# Substitutions in a minibinder against a PilZ domain-containing protein

Our target is a PilZ domain-containing protein from Gammaproteobacteria: MNASAPSPRQGILLLKIKDVNSLYISYMPFLKNGGLFAPTAQRYNLGDEVALLVTLIDESERLSVAGKVVWITPVGAQGNRTAGVGIQFNESSESEAARQRIEGLLAGSLTSERPTQTM

We start from this minibinder: SEEERYEANFRAILEAVKGRDPNPSASLLVNKIFFMSGSKSPKLALDVLREVLKKQSKEKLRELKEKLEPLKGEPFYGDAIKIIDELLAQ

A model of the two together, with the target as the first chain:
């Protein structure tokens, strides 16, 4: 009966991460399945579903993961925090691969005590 | 308000960390505790911290406590150390 059922509208969020330091400050390691903070002025609600398209370091790697908004830093937030959203990855093989790749790139960088964009 | 936004953020994160089994380094944990220490919602931040730390090995918790010890006089860090001590006693 339902071979082409309508899909809910999905947001697409593009994220370019130019170096390991930018990846470090964006990565949200404590989220189930992992997550990334994506700078954006677009408005979201907590719980919104997002397709995150990531270009990593020198544009040699690209990741595509679906997730949901679990953190919002609004425009004008105190402390000069970058406006954007934290996206928790959905449970999937794509998310597992993305998490493993990100954590591999961050090996050796996890000794830092410097601030990050989110928890 | 900014406080209300932090509360909503930490409530969403609290659910997102449940059932999680990561193996972060102690230094990464220090970094995240530093971030959380600036929270406008410290009670919820500590709830999230507890969910994260209760999945960590006792060896990791001891290492983390050592790194936090110089900061124990600061309120959020003192509370974080209390959580660690509770978990080590289990």
């Amino acid at each position: 009966m339902n071979a082409s059922a309508p899909s809910p509208r999905q947001g697409i969020l593009l994220l370019k991460i130019k170096d390991v330091n930018s990846l470090y400050i964006s990565y949200m390691p404590f989220l189930k399945n992992g997550g990334l903070f994506a700078p954006t002025a677009q408005r979201y609600n907590l719980g919104d579903e997002v397709a995150l398209l990531v270009t990593l370091i020198d544009e040699s790697e690209r990741l595509s993961v679906a997730g949901k908004v679990v953190w919002i830093t609004p425009v004008g937030a105190q402390g000069n925090r970058t406006a954007g959203v934290g996206i928790q990855f959905n449970e999937s093989s794509e998310s597992e691969a993305a998490r493993q790749r990100i954590e591999g790139l961050l090996a050796g960088s996890l000794t830092s005590e410097r601030p990050t964009q989110t928890m | 308000s900014e406080e209300e936004r932090y509360e909503a953020n930490f409530r969403a994160i609290l659910e997102a960390v449940k059932g999680r089994d990561p193996n972060p380094s102690a230094s990464l944990l220090v970094n995240k505790i530093f971030f959380m220490s600036g929270s406008k919602s410290p009670k919820l931040a500590l709830d999230v911290l507890r969910e994260v730390l209760k999945k960590q090995s006792k060896e990791k918790l001891r290492e983390l406590k050592e790194k936090l010890e110089p900061l124990k006089g600061e309120p959020f860090y003192g509370d974080a150390i209390k959580i660690i001590d509770e978990l080590l006693a289990q």

Every structure and binding change you will meet here is a computational prediction, with nothing measured.

## L29->A and M36->L

Variant L29->A with M36->L shows a large gain in predicted affinity. In the binder's second helix, the smaller A29 still touches target F30, while position 36 trades target M119 for W71. The pose shifts, and binder I13 reaches F30 too. Perhaps the binder settles better against these aromatic rings, though we cannot credit either substitution alone. Both enter the running best.

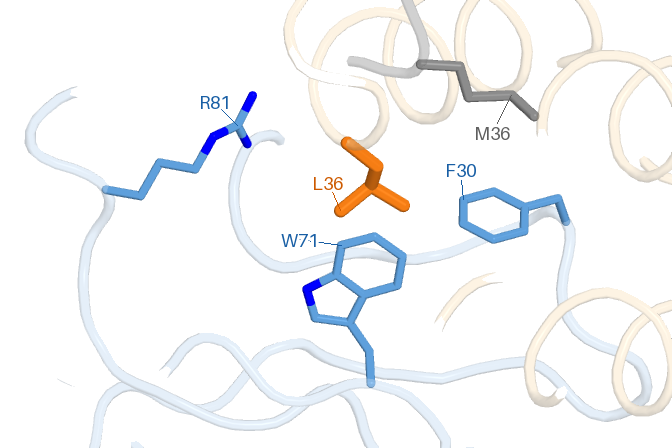
M36->L near target F30, W71 and R81, with the old binder laid onto the new pose, the old side chain gray, the new one orange and target residues blue. Throughout, dashed lines are the polar contacts of just the one model drawn; the description keeps to bonds found in a majority of the models.

## N9->D and S37->T

Basically, N9->D with S37->T pushes predicted binding sharply downward, leaving no reliable pose. N9, in the binder's first helix, lies against target W71 and I72 and hydrogen-bonds to the I72 backbone, whereas binder S37 only grazes target R81. Aspartate adds a charge and lacks asparagine's donor group, so it is the likelier culprit.

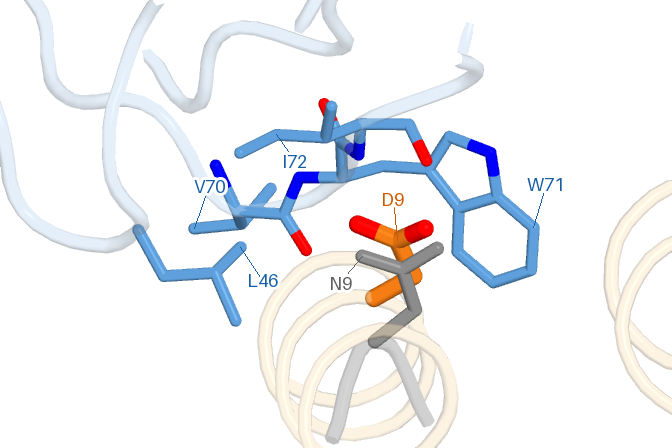
N9->D laid onto the earlier pose, beside target V70, W71 and I72.

## A16->F and F35->G

The A16->F, F35->G variant is predicted to bind far more weakly than the running best, and its placement is uncertain. Binder A16 sits close enough to hydrogen-bond through its backbone to target K32 and Q88, so a ring may not fit. Glycine at 35 removes the side chain that touches target M119 and could loosen the second helix.

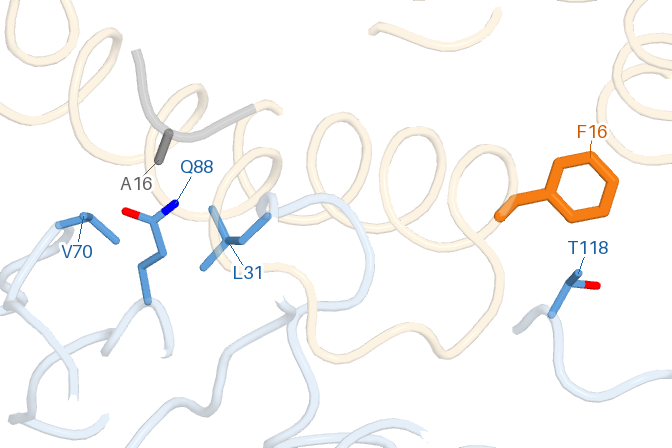
A16->F laid onto the earlier pose, near target L31, V70 and Q88.

## F10->I and D21->H

For F10->I with D21->H, we see a large loss in computed affinity and no dependable pose. Binder F10 rests on target W71, and a branched isoleucine may be a poor replacement for that flat ring. D21, in a binder loop, has no stable target contact here, but we cannot rule out its part.

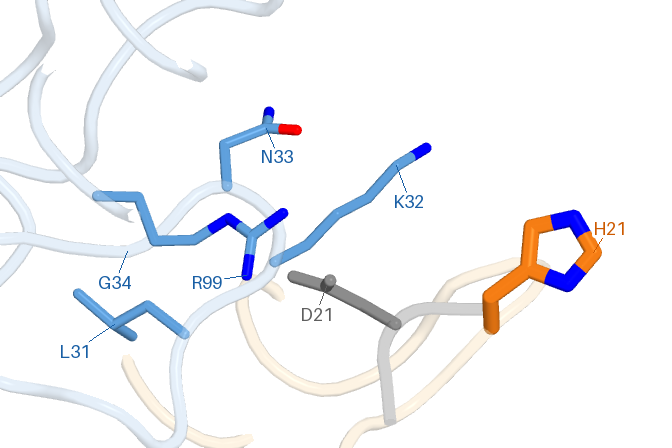
D21->H near target K32, N33 and R99.

## F10->Q and A16->S

Together, F10->Q and A16->S drive expected binding steeply down, again without a convincing pose. The binder loses its ring against target W71 and gains a hydroxyl at the close approach to Q88. Either could hurt: even serine may be too large or too polar at 16.

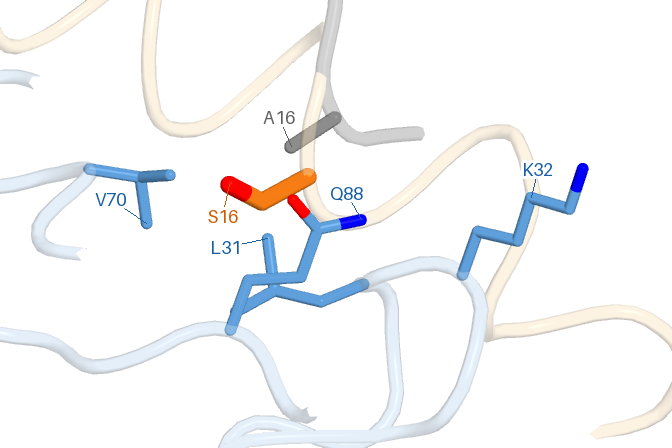
A16->S laid onto the earlier pose, near target K32, V70 and Q88.

## V17->S

The V17->S variant is a stronger predicted binder than the running best. Valine, late in the binder's first helix, packs against target F30 and L31; serine only brushes F30 and K32. However, binder N23 gains hydrogen bonds to target E96 and R99, and binder L28 reaches target Y27. The smaller residue may let the neighboring loop settle differently. We carry S17 forward.

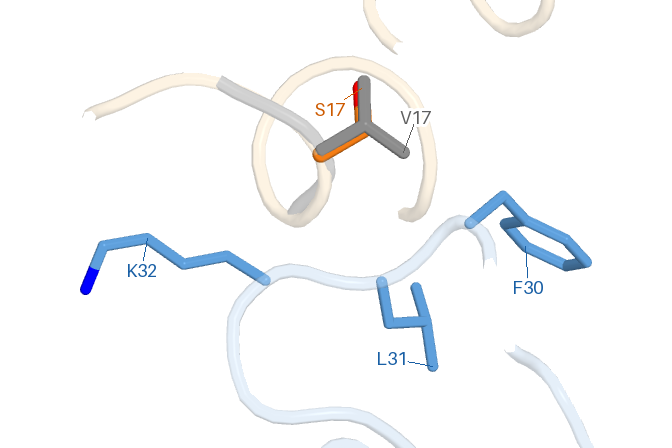
V17->S beside target F30, L31 and K32.

## K32->M

Variant K32->M brings a large loss in modelled affinity. The binder's lysine lies along target P29 and F30 and hydrogen-bonds to the backbone of I25. Methionine keeps only F30, and the pose moves. This site seems to need both a greasy stem and a suitably placed donor at the tip.

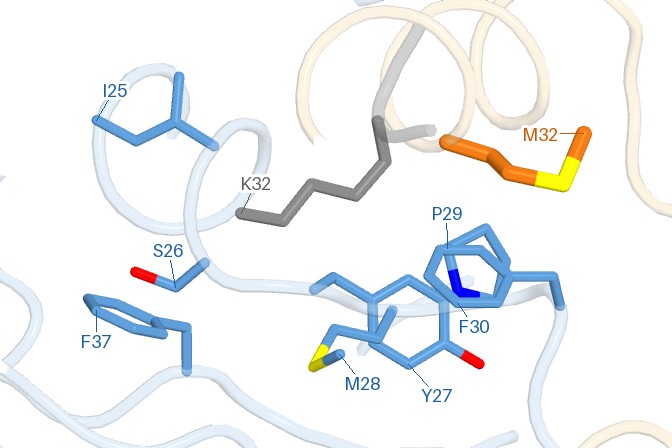
K32->M among target I25, P29 and F30.

## L28->K

L28->K sends predicted binding far downward. Leucine, in the binder's second helix, nestles against target Y24, Y27 and P29. Lysine leaves this patch and merely skims target L110 in a shifted pose. A long, charged side chain probably suits these rings less well than a compact one.

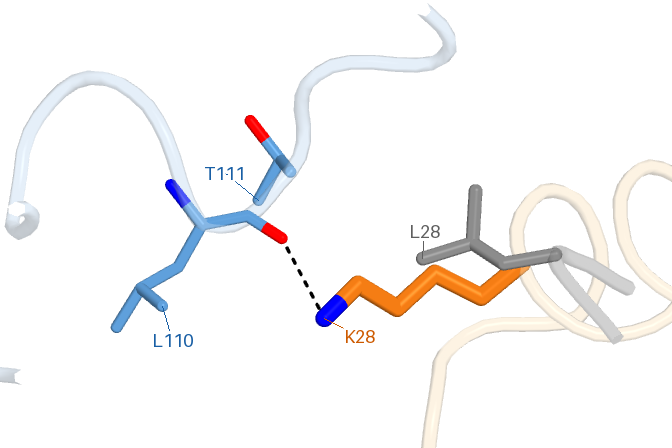
L28->K near target L110 and T111, with the old binder laid onto the new pose.

## A29->E and K32->A

With A29->E and K32->A, we expect a much weaker binder than the running best. Both binder positions let go of target P29 and F30, the hydrogen bond to I25 disappears, and the pose changes. A charge beside a hydrophobic patch and the loss of lysine's reach could each be responsible.

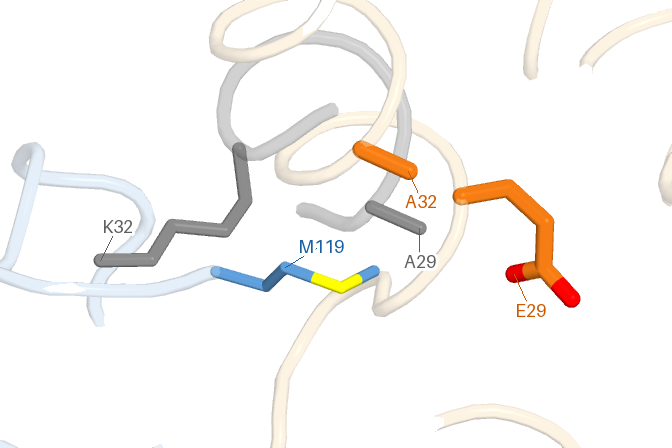
A29->E and K32->A with target M119, the old binder laid onto the new pose.

## A29->Y and F35->Y

Variant A29->Y with F35->Y gives a large drop in predicted affinity. Binder F35 hardly meets target R81, while Y35 hydrogen-bonds to it and packs against T118 and M119. But binder Y29 keeps only target P29, losing F30, and binder D21 loses a salt bridge it now has with target R99. Bulk at 29 may outweigh the added contacts.

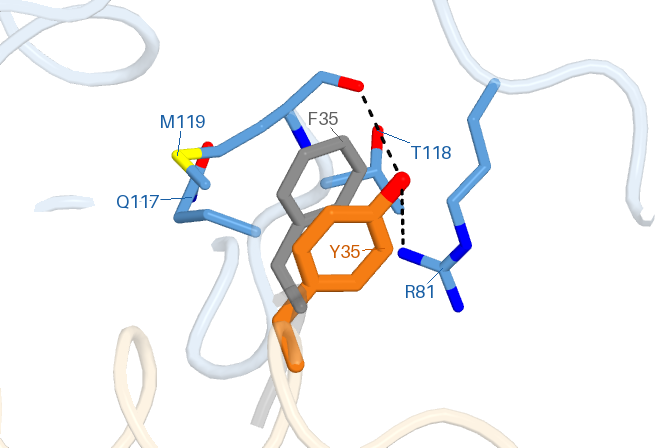
F35->Y beside target R81, T118 and M119.

## I13->W

Basically, I13->W pushes computed binding a long way down. Isoleucine, midway along the binder's first helix, fits among target F30, L31, V70 and W71. Tryptophan loses L31 and V70, picks up M119 and displaces the binder. It is probably the wrong shape for this hydrophobic hollow.

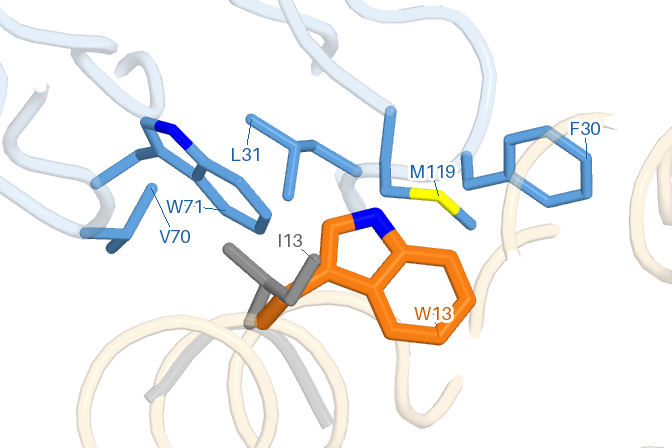
I13->W among target F30, L31, V70, W71 and M119.

## I13->M and F35->Y

The I13->M, F35->Y variant is predicted to fall far below the running best. Like tryptophan, binder M13 holds target F30 and W71 but misses L31 and V70, while Y35 only grazes target R81 and T82. Isoleucine's branched shape may be what matters, although this pair does not isolate it.

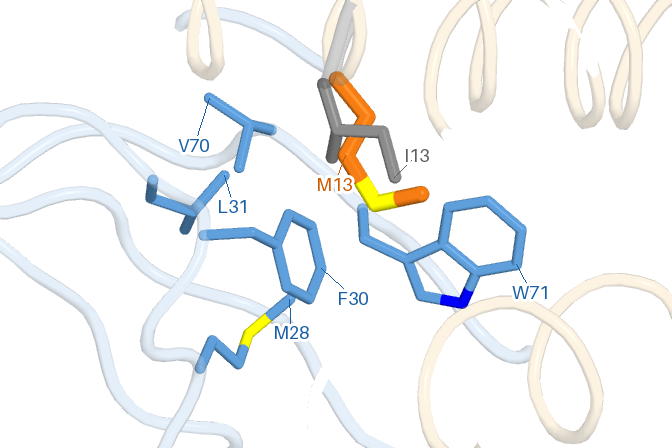
I13->M among target F30, L31, V70 and W71.

## A16->Y and K32->Q

For A16->Y with K32->Q, the result is a large loss in expected affinity, with no trustworthy pose. Tyrosine may crowd the spot where binder A16 meets target V70 and Q88. Glutamine can donate a hydrogen bond, but it is shorter than lysine and may not reach the target's I25 backbone.

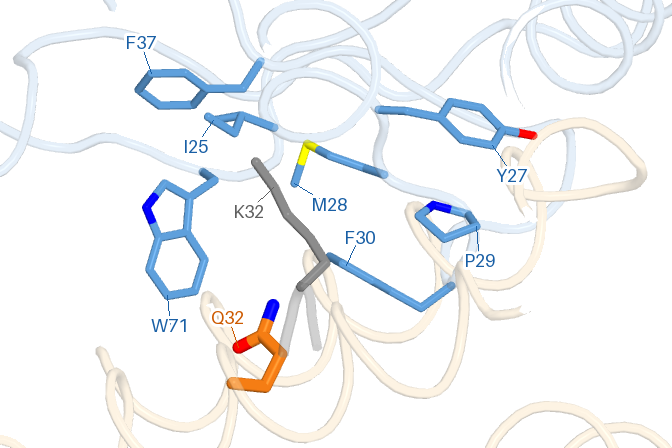
K32->Q laid onto the earlier pose, near target I25, P29 and F30.

## R5->K and N9->Y

R5->K with N9->Y pulls predicted binding sharply down and leaves the pose unresolved. Binder R5 rests on target P74, and lysine at least preserves its charge. Tyrosine at 9 is the more drastic change, presumably disrupting the small amide's fit against target W71 and the I72 backbone.

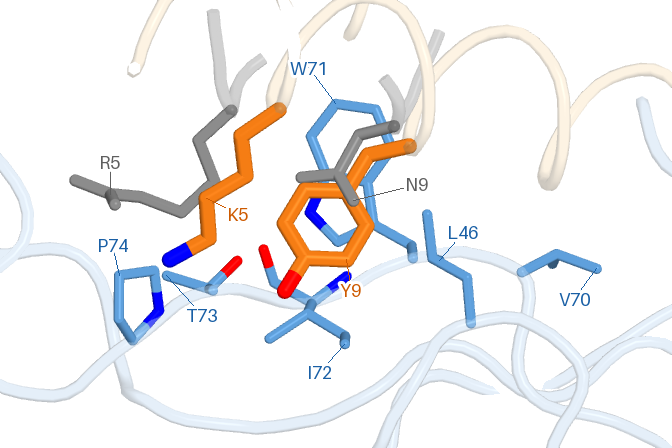
R5->K and N9->Y laid onto the earlier pose, near target W71, I72 and P74.

## S27->K

The S27->K variant is a far weaker binder than the running best in the prediction. Binder S27 has no lasting target contact, and lysine just brushes target M119. Yet the pose shifts, and neighboring binder L28 loses target Y24, Y27 and P29. The damage looks indirect, and the contacts do not reveal its cause.

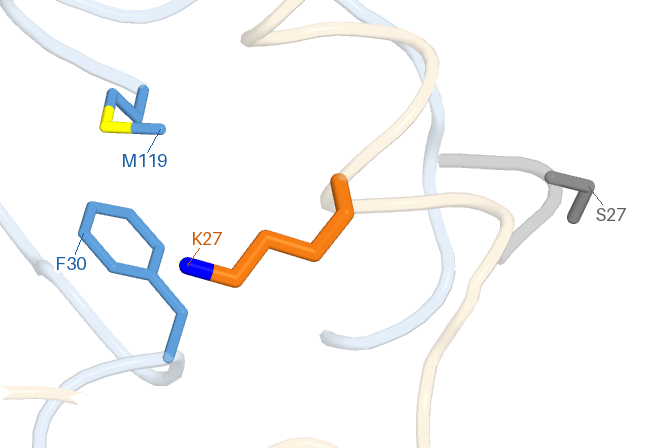
S27->K near target F30 and M119, with the old binder laid onto the new pose.

## L28->H and F35->R

Variant L28->H with F35->R shows a gain in predicted affinity. Binder H28 keeps leucine's packing on target Y24, Y27 and P29 and adds a hydrogen bond to the Y24 backbone, plausibly because its ring is both compact and polar. Binder R35 bonds to target R81 through its backbone, and binder R20 engages target P29, F30 and L31. Binder N23 loses its bonds to target E96 and R99, so those appear dispensable. We keep both substitutions, without knowing which contributes more.

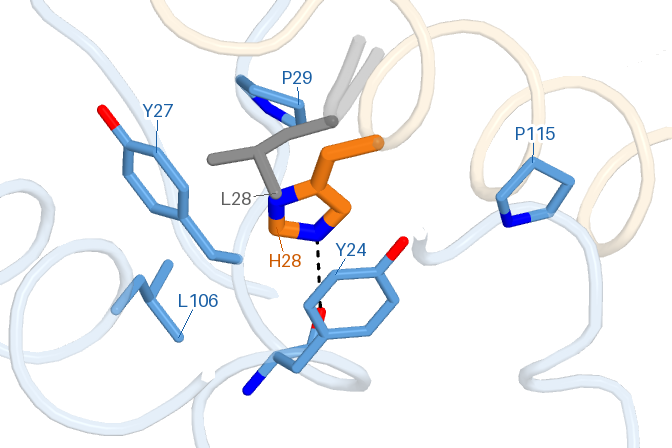
L28->H beside target Y24, Y27 and P29.

## What this target wants

The best design overall carries V17->S, L28->H, L29->A, F35->R and M36->L. It is predicted to bind far better than the start, with a confidently modelled interface.

Its sequence is: SEEERYEANFRAILEASKGRDPNPSASHAVNKIFRLSGSKSPKLALDVLREVLKKQSKEKLRELKEKLEPLKGEPFYGDAIKIIDELLAQ

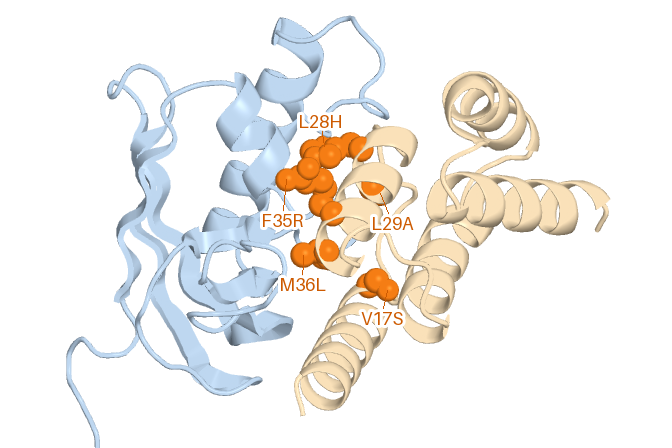
The final complex, with the target pale blue, the binder pale orange and the substituted side chains as orange spheres.

The predictions favor a binder that covers target F30 and W71 with well-fitted hydrophobic side chains, surrounded by hydrogen bonds to the target's backbone. On the binder's first helix, that means a small amide at 9, an aromatic ring at 10, a branched isoleucine at 13, alanine at 16 and serine at 17. In the following loop, R20 lies across target F30, L31 and K32 and forms a salt bridge with E103.

On the binder's second helix, they favor a compact residue such as histidine at 28, alanine at 29, lysine at 32 and leucine at 36. Arginine is accommodated at 35, though its side chain has no clear role.

They disfavor tryptophan at binder position 13, methionine at 32 and lysine at 27 or 28. Paired substitutions also suggest, less firmly, avoiding anything larger than alanine at 16, and acidic or bulky aromatic residues at 9 and 29.